# Design review: a minibinder on the helix-and-loop face of a dienelactone hydrolase domain

The surface this binder covers is one helix of the target and the loops around it. The helix offers acidic side chains, an oily isoleucine and a lysine, while the loops add arginines, asparagines and a proline. The target is the dienelactone hydrolase domain-containing protein from Bacteria, and the binder is a 73-residue minibinder. Every structure and every effect described here is computed with a structure prediction model; none is measured.

Target sequence: MAETIPHIVAPNDPALVSEMIEFPGGAGSVKAYLSRPKDGKNLGTVIVIHENRGLVDHIKDVARRFAKDGFAALAVDLMSRIGGSDQFKTPEEAIEAIKKITGNIVVEDLTSAVAYLKKQSFVNGRVGVVGYCWGGGNSLNFATKCKDLNAAVVYYGRNPDPLDQVQNIPCPLMGNYGADDPNIMPGVEPLKAALQKFGKNFDIKVYPGAKHAFNNNTNADRYHPEAAKDAWARTVSFFKKNLAG

Starting binder sequence: LARYFDPNNPEQRRFARALIYYAKRGDALRARAVLEDLFARHPEVRQKVSDKFGLTQFNDLFDLFYDLAEYAP

On the target, the helix contributes Pro91, Glu92, Ile95, Glu96 and Lys99. The loops contribute Asn52, Arg53, Arg158, Pro182, Asn183, Lys211, Asn219, Asp221 and Arg222.

The binder meets this surface mostly with its helix 4. There Leu64, Leu68 and Tyr71 lie along the target helix, Asp63 pairs with Arg158, and Glu70 pairs with Arg222. Phe53, on helix 3, packs against Glu96 and Lys99. Helices 1 and 2 reach the loops, and Arg3 and Tyr4 bond to Glu96. This starting binder is the first template.

## 1. Leu68Val/Ala72Pro

This design shortens Leu68, a helix 4 residue packed on the target's Glu92, Ile95 and Glu96, and replaces Ala72, a loop residue that only grazes Glu92. Variant Leu68Val/Ala72Pro is annotated as strongly affinity-lowering, by prediction, so the template stands. Val68 now reaches only Ile95, and Pro72 still just grazes Glu92. The binder's Leu64 picks up Glu96, but Phe53 loses Lys99. The smaller valine probably covers too little of the helix, though the proline's share is unknown.

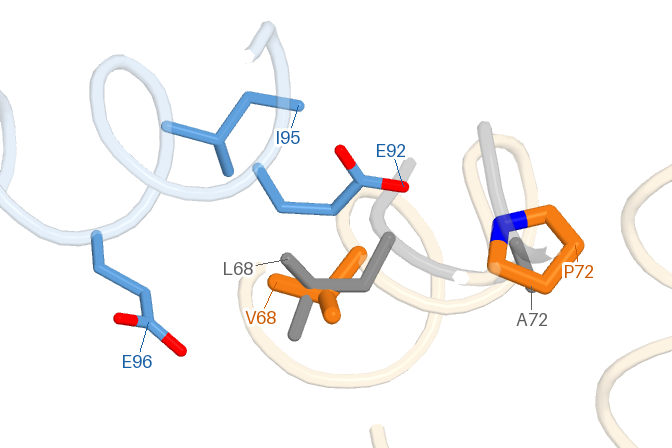
Close-up of Leu68Val/Ala72Pro, with the old side chains in gray, the new ones in orange and target residues Glu92, Ile95 and Glu96 in blue. Only one of the repeated predictions is pictured each time, with dashes for its possible hydrogen bonds; only those that persist from model to model count as bonds in the text.

## 2. Phe53Asp

Here Phe53 on helix 3, which packs on the target's Glu96 and Lys99, becomes aspartate. If I had to sum up the predicted effect of Phe53Asp in a word, it'd be worse, and by a wide margin. The template is kept. The model no longer settles on a docked arrangement, so there are no new contacts to read. A likely reason is that aspartate gives up the broad aromatic surface and puts a negative charge near Glu96.

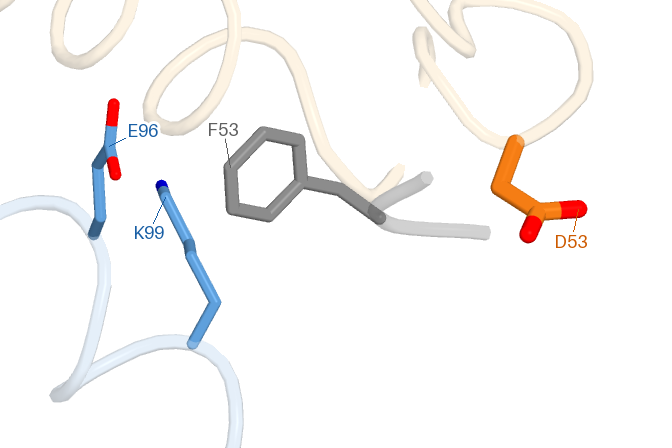
Close-up of Phe53Asp laid onto the template's pose, with target residues Glu96 and Lys99.

## 3. Arg32Ala/Tyr71Glu

Two contact residues change together. Arg32, on helix 2, packs on the target's Pro182 and hydrogen-bonds to Asn183. Tyr71, near the end of helix 4, hydrogen-bonds to Arg53 and packs on Arg53, Pro91, Glu92 and Ile95. If Arg32Ala/Tyr71Glu is engineered into this binder, the target is predicted to find it a far looser partner, and neither substitution is kept. The binding pose is not predicted with confidence. Glutamate probably sits poorly beside the target's Glu92, but the pair cannot be separated here.

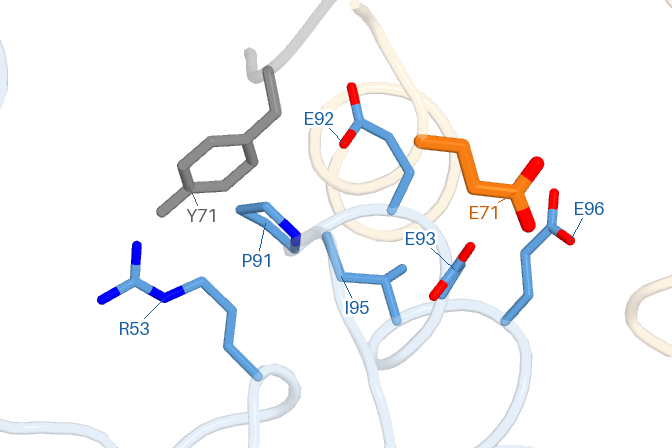
Close-up of Tyr71Glu laid onto the template's pose, with target residues Arg53, Pro91, Glu92, Glu93, Ile95 and Glu96.

## 4. Glu70Pro/Ala72Leu

Glu70, on helix 4, makes a salt bridge to the target's Arg222, packs on it, and hydrogen-bonds to Asn219. It becomes proline, while Ala72, with its slight touch on Glu92, becomes leucine. Annotation for Glu70Pro/Ala72Leu: strongly affinity-reducing, as predicted. The template does not change. No reliable docked pose emerges. Proline has no charge to offer Arg222, which may explain much of the loss, although leucine's part is untested.

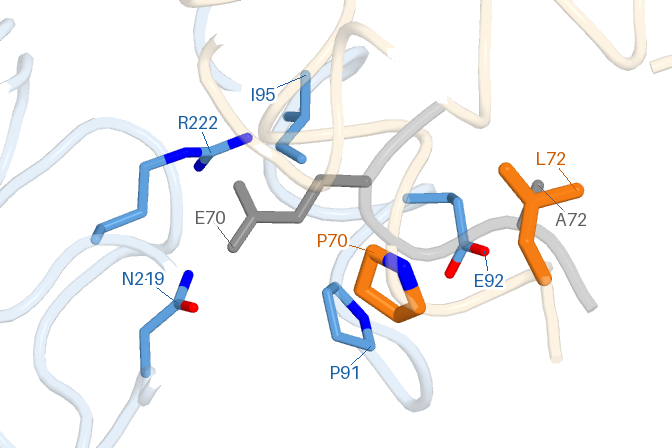
Close-up of Glu70Pro/Ala72Leu laid onto the template's pose, with target residues Pro91, Glu92, Ile95, Asn219 and Arg222.

## 5. Phe53Tyr

Position 53 comes up again, this time keeping the aromatic ring and adding a hydroxyl. Phe53 packs on the target's Glu96 and Lys99. Variant Phe53Tyr is annotated as affinity-lowering in the prediction, and phenylalanine stays. Tyr53 packs on the same two residues, so the contacts alone do not explain the drop. The added polar group may be a poor fit for a packed spot.

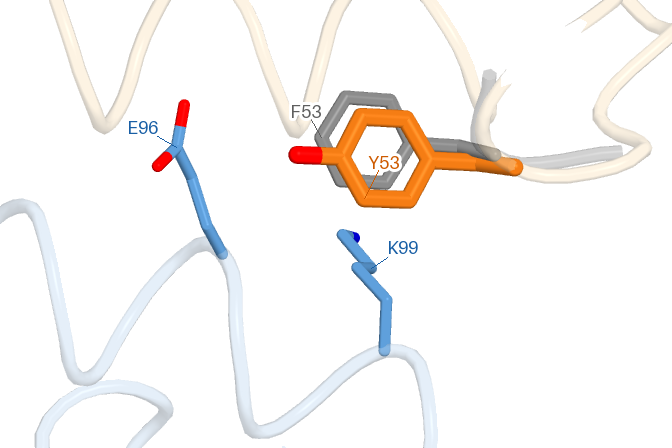
Close-up of Phe53Tyr, with target residues Glu96 and Lys99.

## 6. Ala16Met

Ala16 lies on helix 1 and has no steady contact with the target. This design gives it a longer, oily side chain. If I had to sum up the predicted effect of Ala16Met in a word, it'd be neutral, and the template keeps its alanine. Met16 finds no steady target contact either, which fits the lack of change.

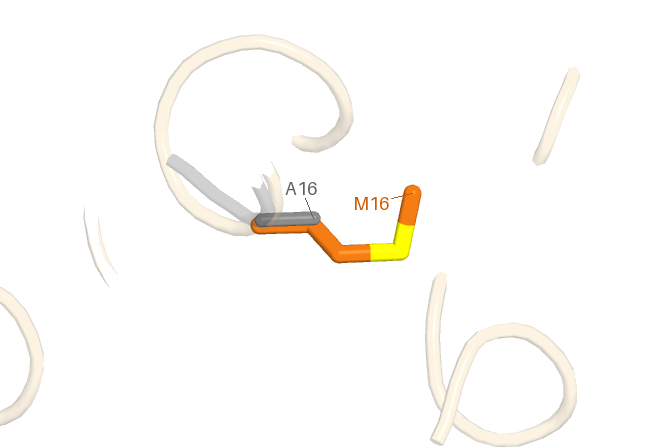
Close-up of Ala16Met, with no target residue close enough to be drawn.

## 7. Asn59Asp/Leu64Phe

Both substitutions are on helix 4. Asn59 makes only slight contact with the target's Arg158 and Asn183, and Leu64 packs on Lys99. If Asn59Asp/Leu64Phe is engineered into this binder, the target is predicted to find it a tighter partner. Both substitutions are carried forward in a new template. Asp59 forms a salt bridge with Arg158, plus a hydrogen bond from its own backbone, and Phe64 packs on Glu96 as well as Lys99. The added charge pairing and the larger ring both plausibly help, but nothing here divides the credit.

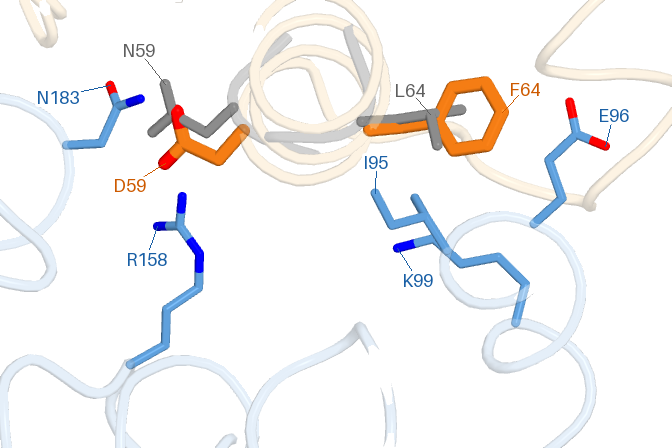
Close-up of Asn59Asp/Leu64Phe, with target residues Ile95, Glu96, Lys99, Arg158 and Asn183.

## 8. Ala23Trp

Ala23, on helix 1, hydrogen-bonds to the target's Arg222 through its backbone. This design replaces its small side chain with a large indole. Annotation for Ala23Trp: strongly affinity-reducing, as predicted. Alanine remains in the template. The model gives no dependable pose. The likely problem is size, since tryptophan needs far more room than alanine where the backbone sits close to the target.

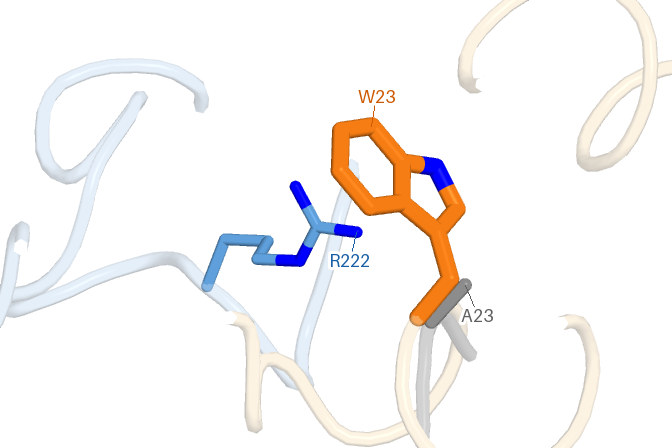
Close-up of Ala23Trp laid onto the template's pose, with target residue Arg222.

## 9. Tyr71His

Tyr71 is now changed alone, to the smaller and more polar histidine. The tyrosine hydrogen-bonds to the target's Arg53 and packs on Arg53, Pro91, Glu92 and Ile95. Variant Tyr71His is annotated as affinity-lowering, again a prediction, and the template keeps tyrosine. His71 still packs on all four residues but loses the hydrogen bond to Arg53. That loss, along with the smaller ring, is a reasonable explanation.

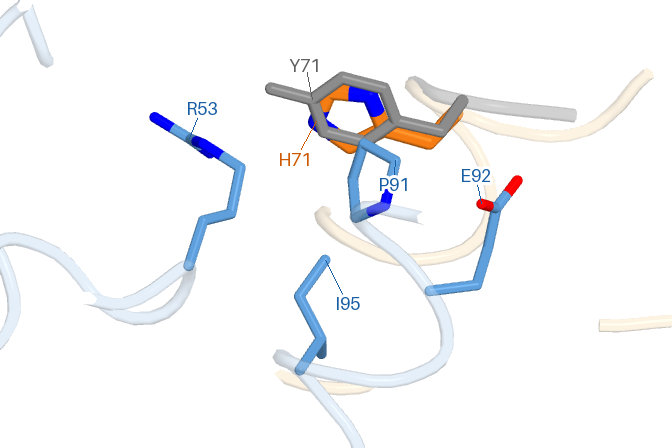
Close-up of Tyr71His, with target residues Arg53, Pro91, Glu92 and Ile95.

## 10. Leu68Met

In the current template, Leu68 packs on the target's Glu92 and Ile95. This design swaps it for the longer, unbranched methionine. If I had to sum up the predicted effect of Leu68Met in a word, it'd be better, and Met68 joins the template. It packs on Glu92, Ile95 and Glu96, and the binder's Phe64 gains contact with Ile95. Methionine's extra length probably lets it cover more of the helix while staying oily.

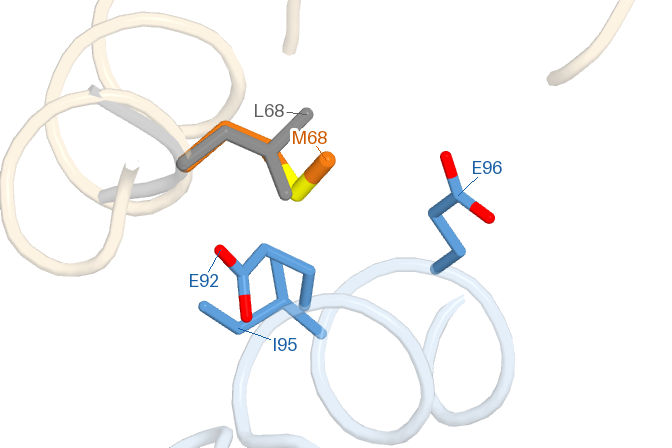
Close-up of Leu68Met, with target residues Glu92, Ile95 and Glu96.

## 11. Met68Leu/Glu70Tyr

This design returns position 68 to leucine, removing Met68's packing on the target's Glu92, Ile95 and Glu96. It also replaces Glu70, which bonds to Asn219 and pairs with Arg222. If Met68Leu/Glu70Tyr is engineered into this binder, the target is predicted to find it a looser partner, so both template residues stay. Leu68 loses Glu96, and Tyr70 packs on Asn219 and Arg222 without the salt bridge. Binder residues Asp60 and Asp67 gain salt bridges to Arg158 and Arg222, but Ala23 loses its backbone bond to Arg222 and Asp67 its packing on Ile95. Leucine was already the weaker choice at 68 by prediction, so tyrosine's own effect is unclear.

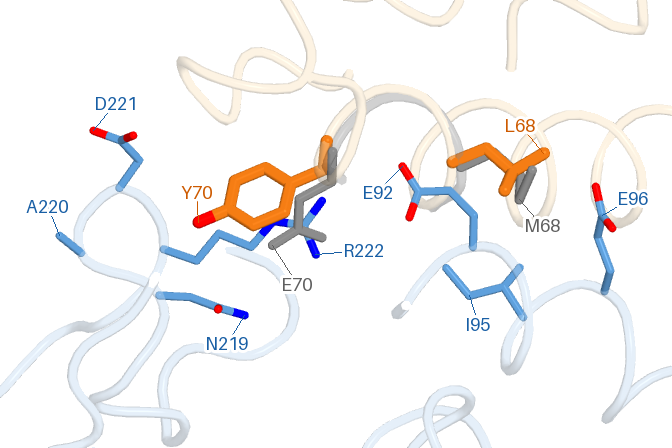
Close-up of Met68Leu/Glu70Tyr, with target residues Glu92, Ile95, Glu96, Asn219, Ala220, Asp221 and Arg222.

## 12. Arg32Gln/Asp67Met

Arg32, on helix 2, hydrogen-bonds to the target's Asn183. Asp67, on helix 4, hydrogen-bonds to Asn52 and packs on Ile95. The design makes the first neutral and the second oily. Annotation for Arg32Gln/Asp67Met: strongly affinity-reducing, as predicted. Neither is adopted. The docked pose is not confidently predicted. Methionine is a poor replacement for the hydrogen bond to Asn52, which may contribute, but the two effects remain tangled.

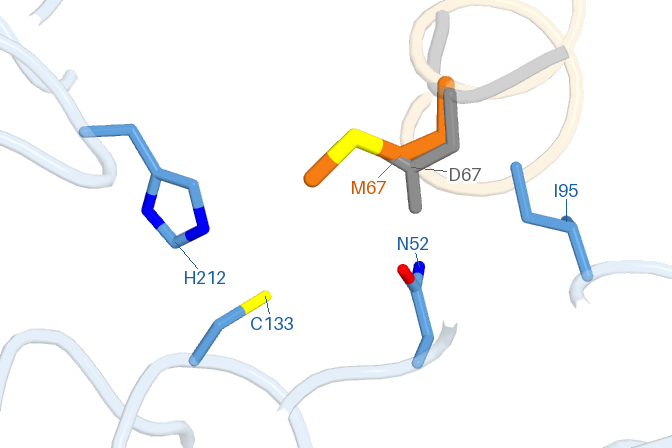
Close-up of Asp67Met, with target residues Asn52, Ile95, Cys133 and His212.

## 13. Leu29Phe/Phe64Pro

Leu29, on helix 2, packs on the target's Pro182 and is enlarged to phenylalanine. Phe64, on helix 4, packs on Ile95, Glu96 and Lys99 and becomes proline. Variant Leu29Phe/Phe64Pro is annotated as strongly affinity-lowering, by prediction, and the template is unchanged. No trustworthy pose remains. Proline is much smaller than phenylalanine and lacks its aromatic ring, a likely cost at 64, but Leu29Phe is not tested separately.

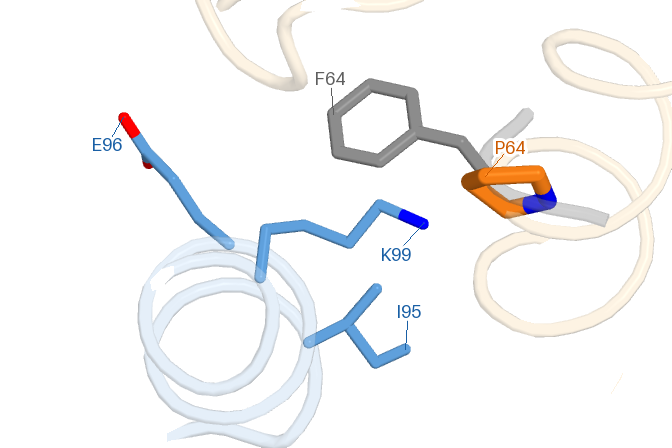
Close-up of Phe64Pro, with target residues Ile95, Glu96 and Lys99.

## 14. Met68Asp/Ala72Asn

Met68 packs on the target's Glu92, Ile95 and Glu96, and Ala72 lightly touches Glu92. The design puts a short acid at 68 and a polar amide at 72. If I had to sum up the predicted effect of Met68Asp/Ala72Asn in a word, it'd be worse, by a large margin. The template holds. The model cannot place the binder with confidence. Aspartate's negative charge probably clashes with Glu92 and Glu96, though asparagine may add to the loss.

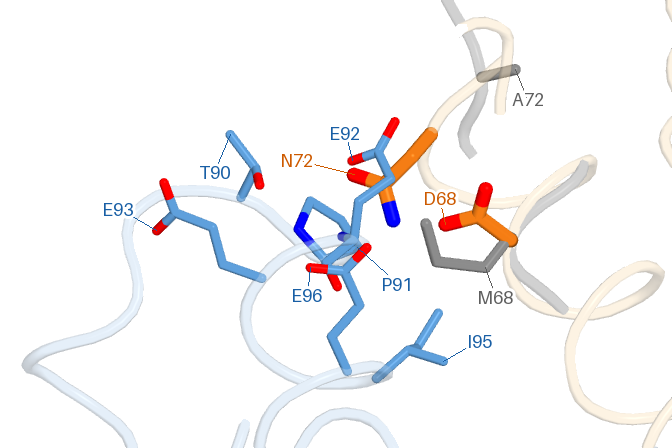
Close-up of Met68Asp/Ala72Asn laid onto the template's pose, with target residues Thr90, Pro91, Glu92, Glu93, Ile95 and Glu96.

## 15. Ile20Lys/Phe62Leu

Ile20, on helix 1, has no steady target contact and becomes lysine. Phe62, on helix 4, packs on the target's Asn183 and becomes the smaller leucine. If Ile20Lys/Phe62Leu is engineered into this binder, the target is predicted to find it a tighter partner, and both substitutions enter the template. Leu62 still packs on Asn183, and Lys20 touches nothing steadily. The binder's Tyr66 trades packing on Arg222 for a hydrogen bond to it. These contacts do not show which substitution matters.

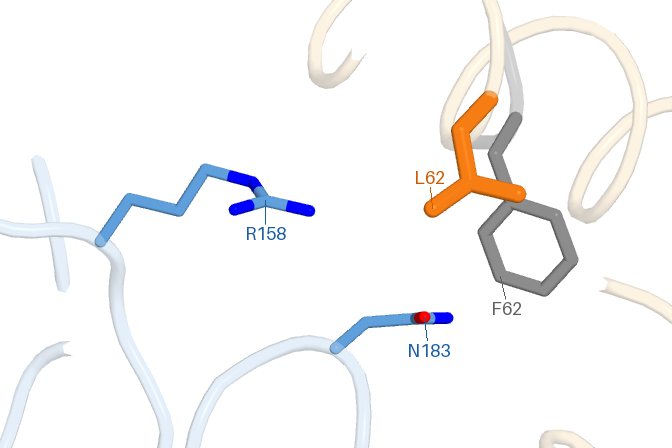
Close-up of Phe62Leu, with target residues Arg158 and Asn183.

## 16. Leu62Ala

Leu62, newly in the template, packs on the target's Asn183. This design trims it to alanine. Annotation for Leu62Ala: strongly affinity-reducing, as predicted. Leucine is retained. Ala62 has no steady target contact, Asp59 loses its packing and salt bridge with Arg158, and Phe64 loses Ile95. Alanine is probably too small to fill the space, and the neighboring contacts weaken with it.

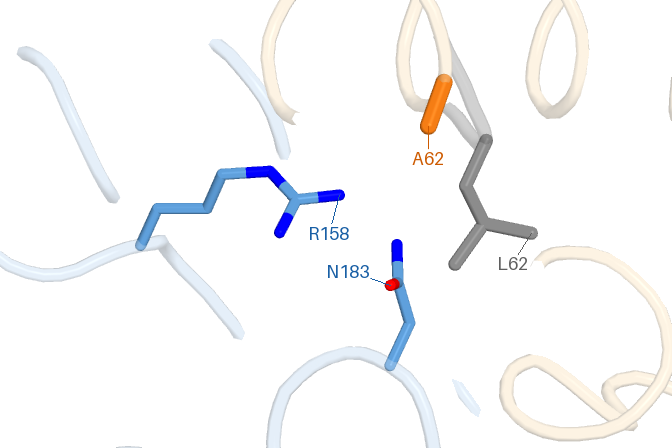
Close-up of Leu62Ala, with target residues Arg158 and Asn183.

## 17. Glu70Trp

Glu70 is now changed alone. It hydrogen-bonds to the target's Asn219 and both packs on and pairs with Arg222. Variant Glu70Trp is annotated as strongly affinity-lowering in the prediction, so glutamate stays. Trp70 packs on Asn219, Asp221 and Arg222, and the binder's Tyr66 packs on Arg222 again. The likely cost is charge: tryptophan adds surface but cannot form the salt bridge.

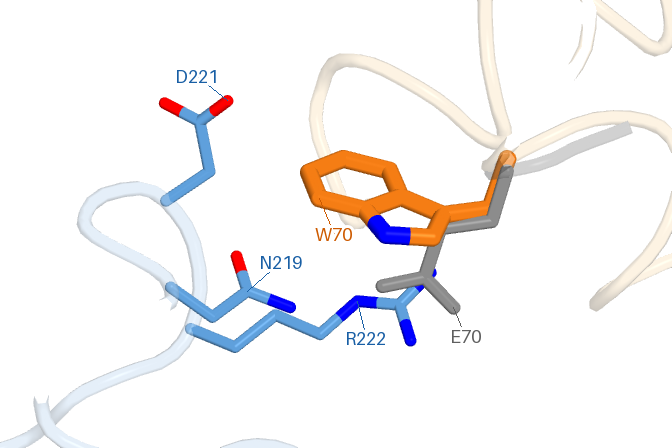
Close-up of Glu70Trp, with target residues Asn219, Asp221 and Arg222.

## 18. Phe53Asp/Phe64Ile

Both aromatic residues here pack on the target helix, Phe53 on Glu96 and Lys99, and Phe64 on Ile95, Glu96 and Lys99. One becomes acidic, the other a smaller oily residue. If I had to sum up the predicted effect of Phe53Asp/Phe64Ile in a word, it'd be worse, and heavily so. The template keeps both phenylalanines. No confident interface is modelled. Phe53Asp alone already had a large predicted cost, probably from lost aromatic surface and added charge, so isoleucine's effect cannot be judged.

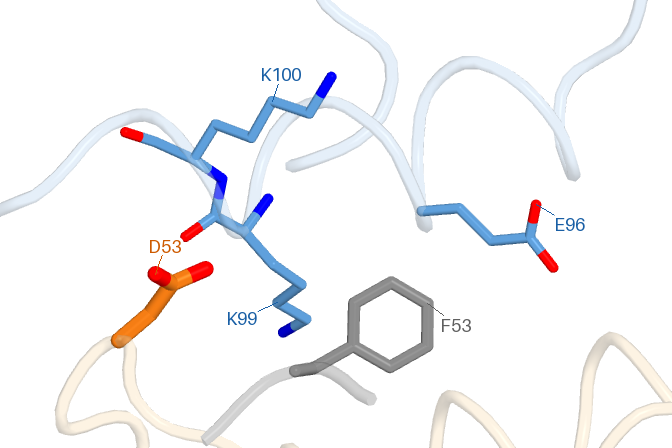
Close-up of Phe53Asp laid onto the template's pose, with target residues Glu96, Lys99 and Lys100.

## The best design

The overall best is the template from design 15, which carries Ile20Lys, Asn59Asp, Phe62Leu, Leu64Phe and Leu68Met. It is predicted to be far better than the starting binder, with a confidently modelled interface.

Best binder sequence: LARYFDPNNPEQRRFARALKYYAKRGDALRARAVLEDLFARHPEVRQKVSDKFGLTQFDDLLDFFYDMAEYAP

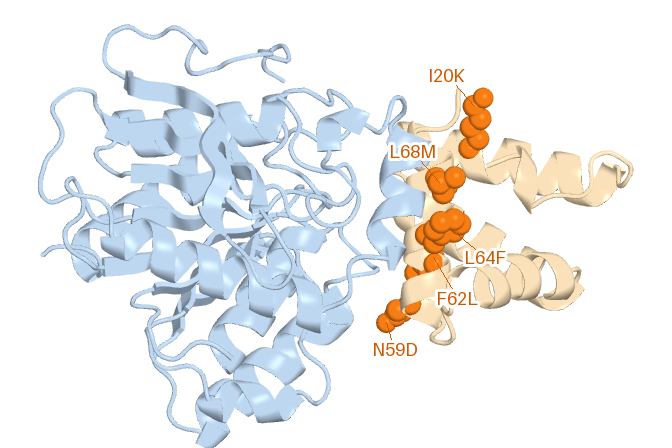
The whole final complex, with the target in pale blue, the binder in pale orange and the side chains that differ from the start as orange spheres.

## What this target wants from a binder

The predictions favor an oily strip along the target helix. Position 53 wants phenylalanine: even tyrosine is predicted to be worse, and aspartate far worse. Position 68 wants a long, flexible, oily chain, with methionine ahead of leucine. Phenylalanine at 64 looks favorable, but it arrived with Asp59, and its replacements were tested only in company. Position 62 needs more bulk than alanine. Leucine serves there, though its advantage over phenylalanine is not isolated from Ile20Lys.

Around that strip, the predictions favor polar partners matched to the loops. Glu70 suits Arg222, and losing its charge to tryptophan is costly. Asp59 and Asp63 face Arg158, though Asp63 was never varied. Tyr71 is best kept for both its ring and its bond to Arg53. Arg32 and Asp67 contact Asn183 and Asn52, but they were changed only alongside other residues, so their individual worth is uncertain.

What to avoid is acid against Glu92 and Glu96, and a bulky tryptophan at position 23, where alanine sits close to Arg222. Added packing does not reliably make up for a lost salt bridge. Position 16, away from the target, appears tolerant, at least of methionine.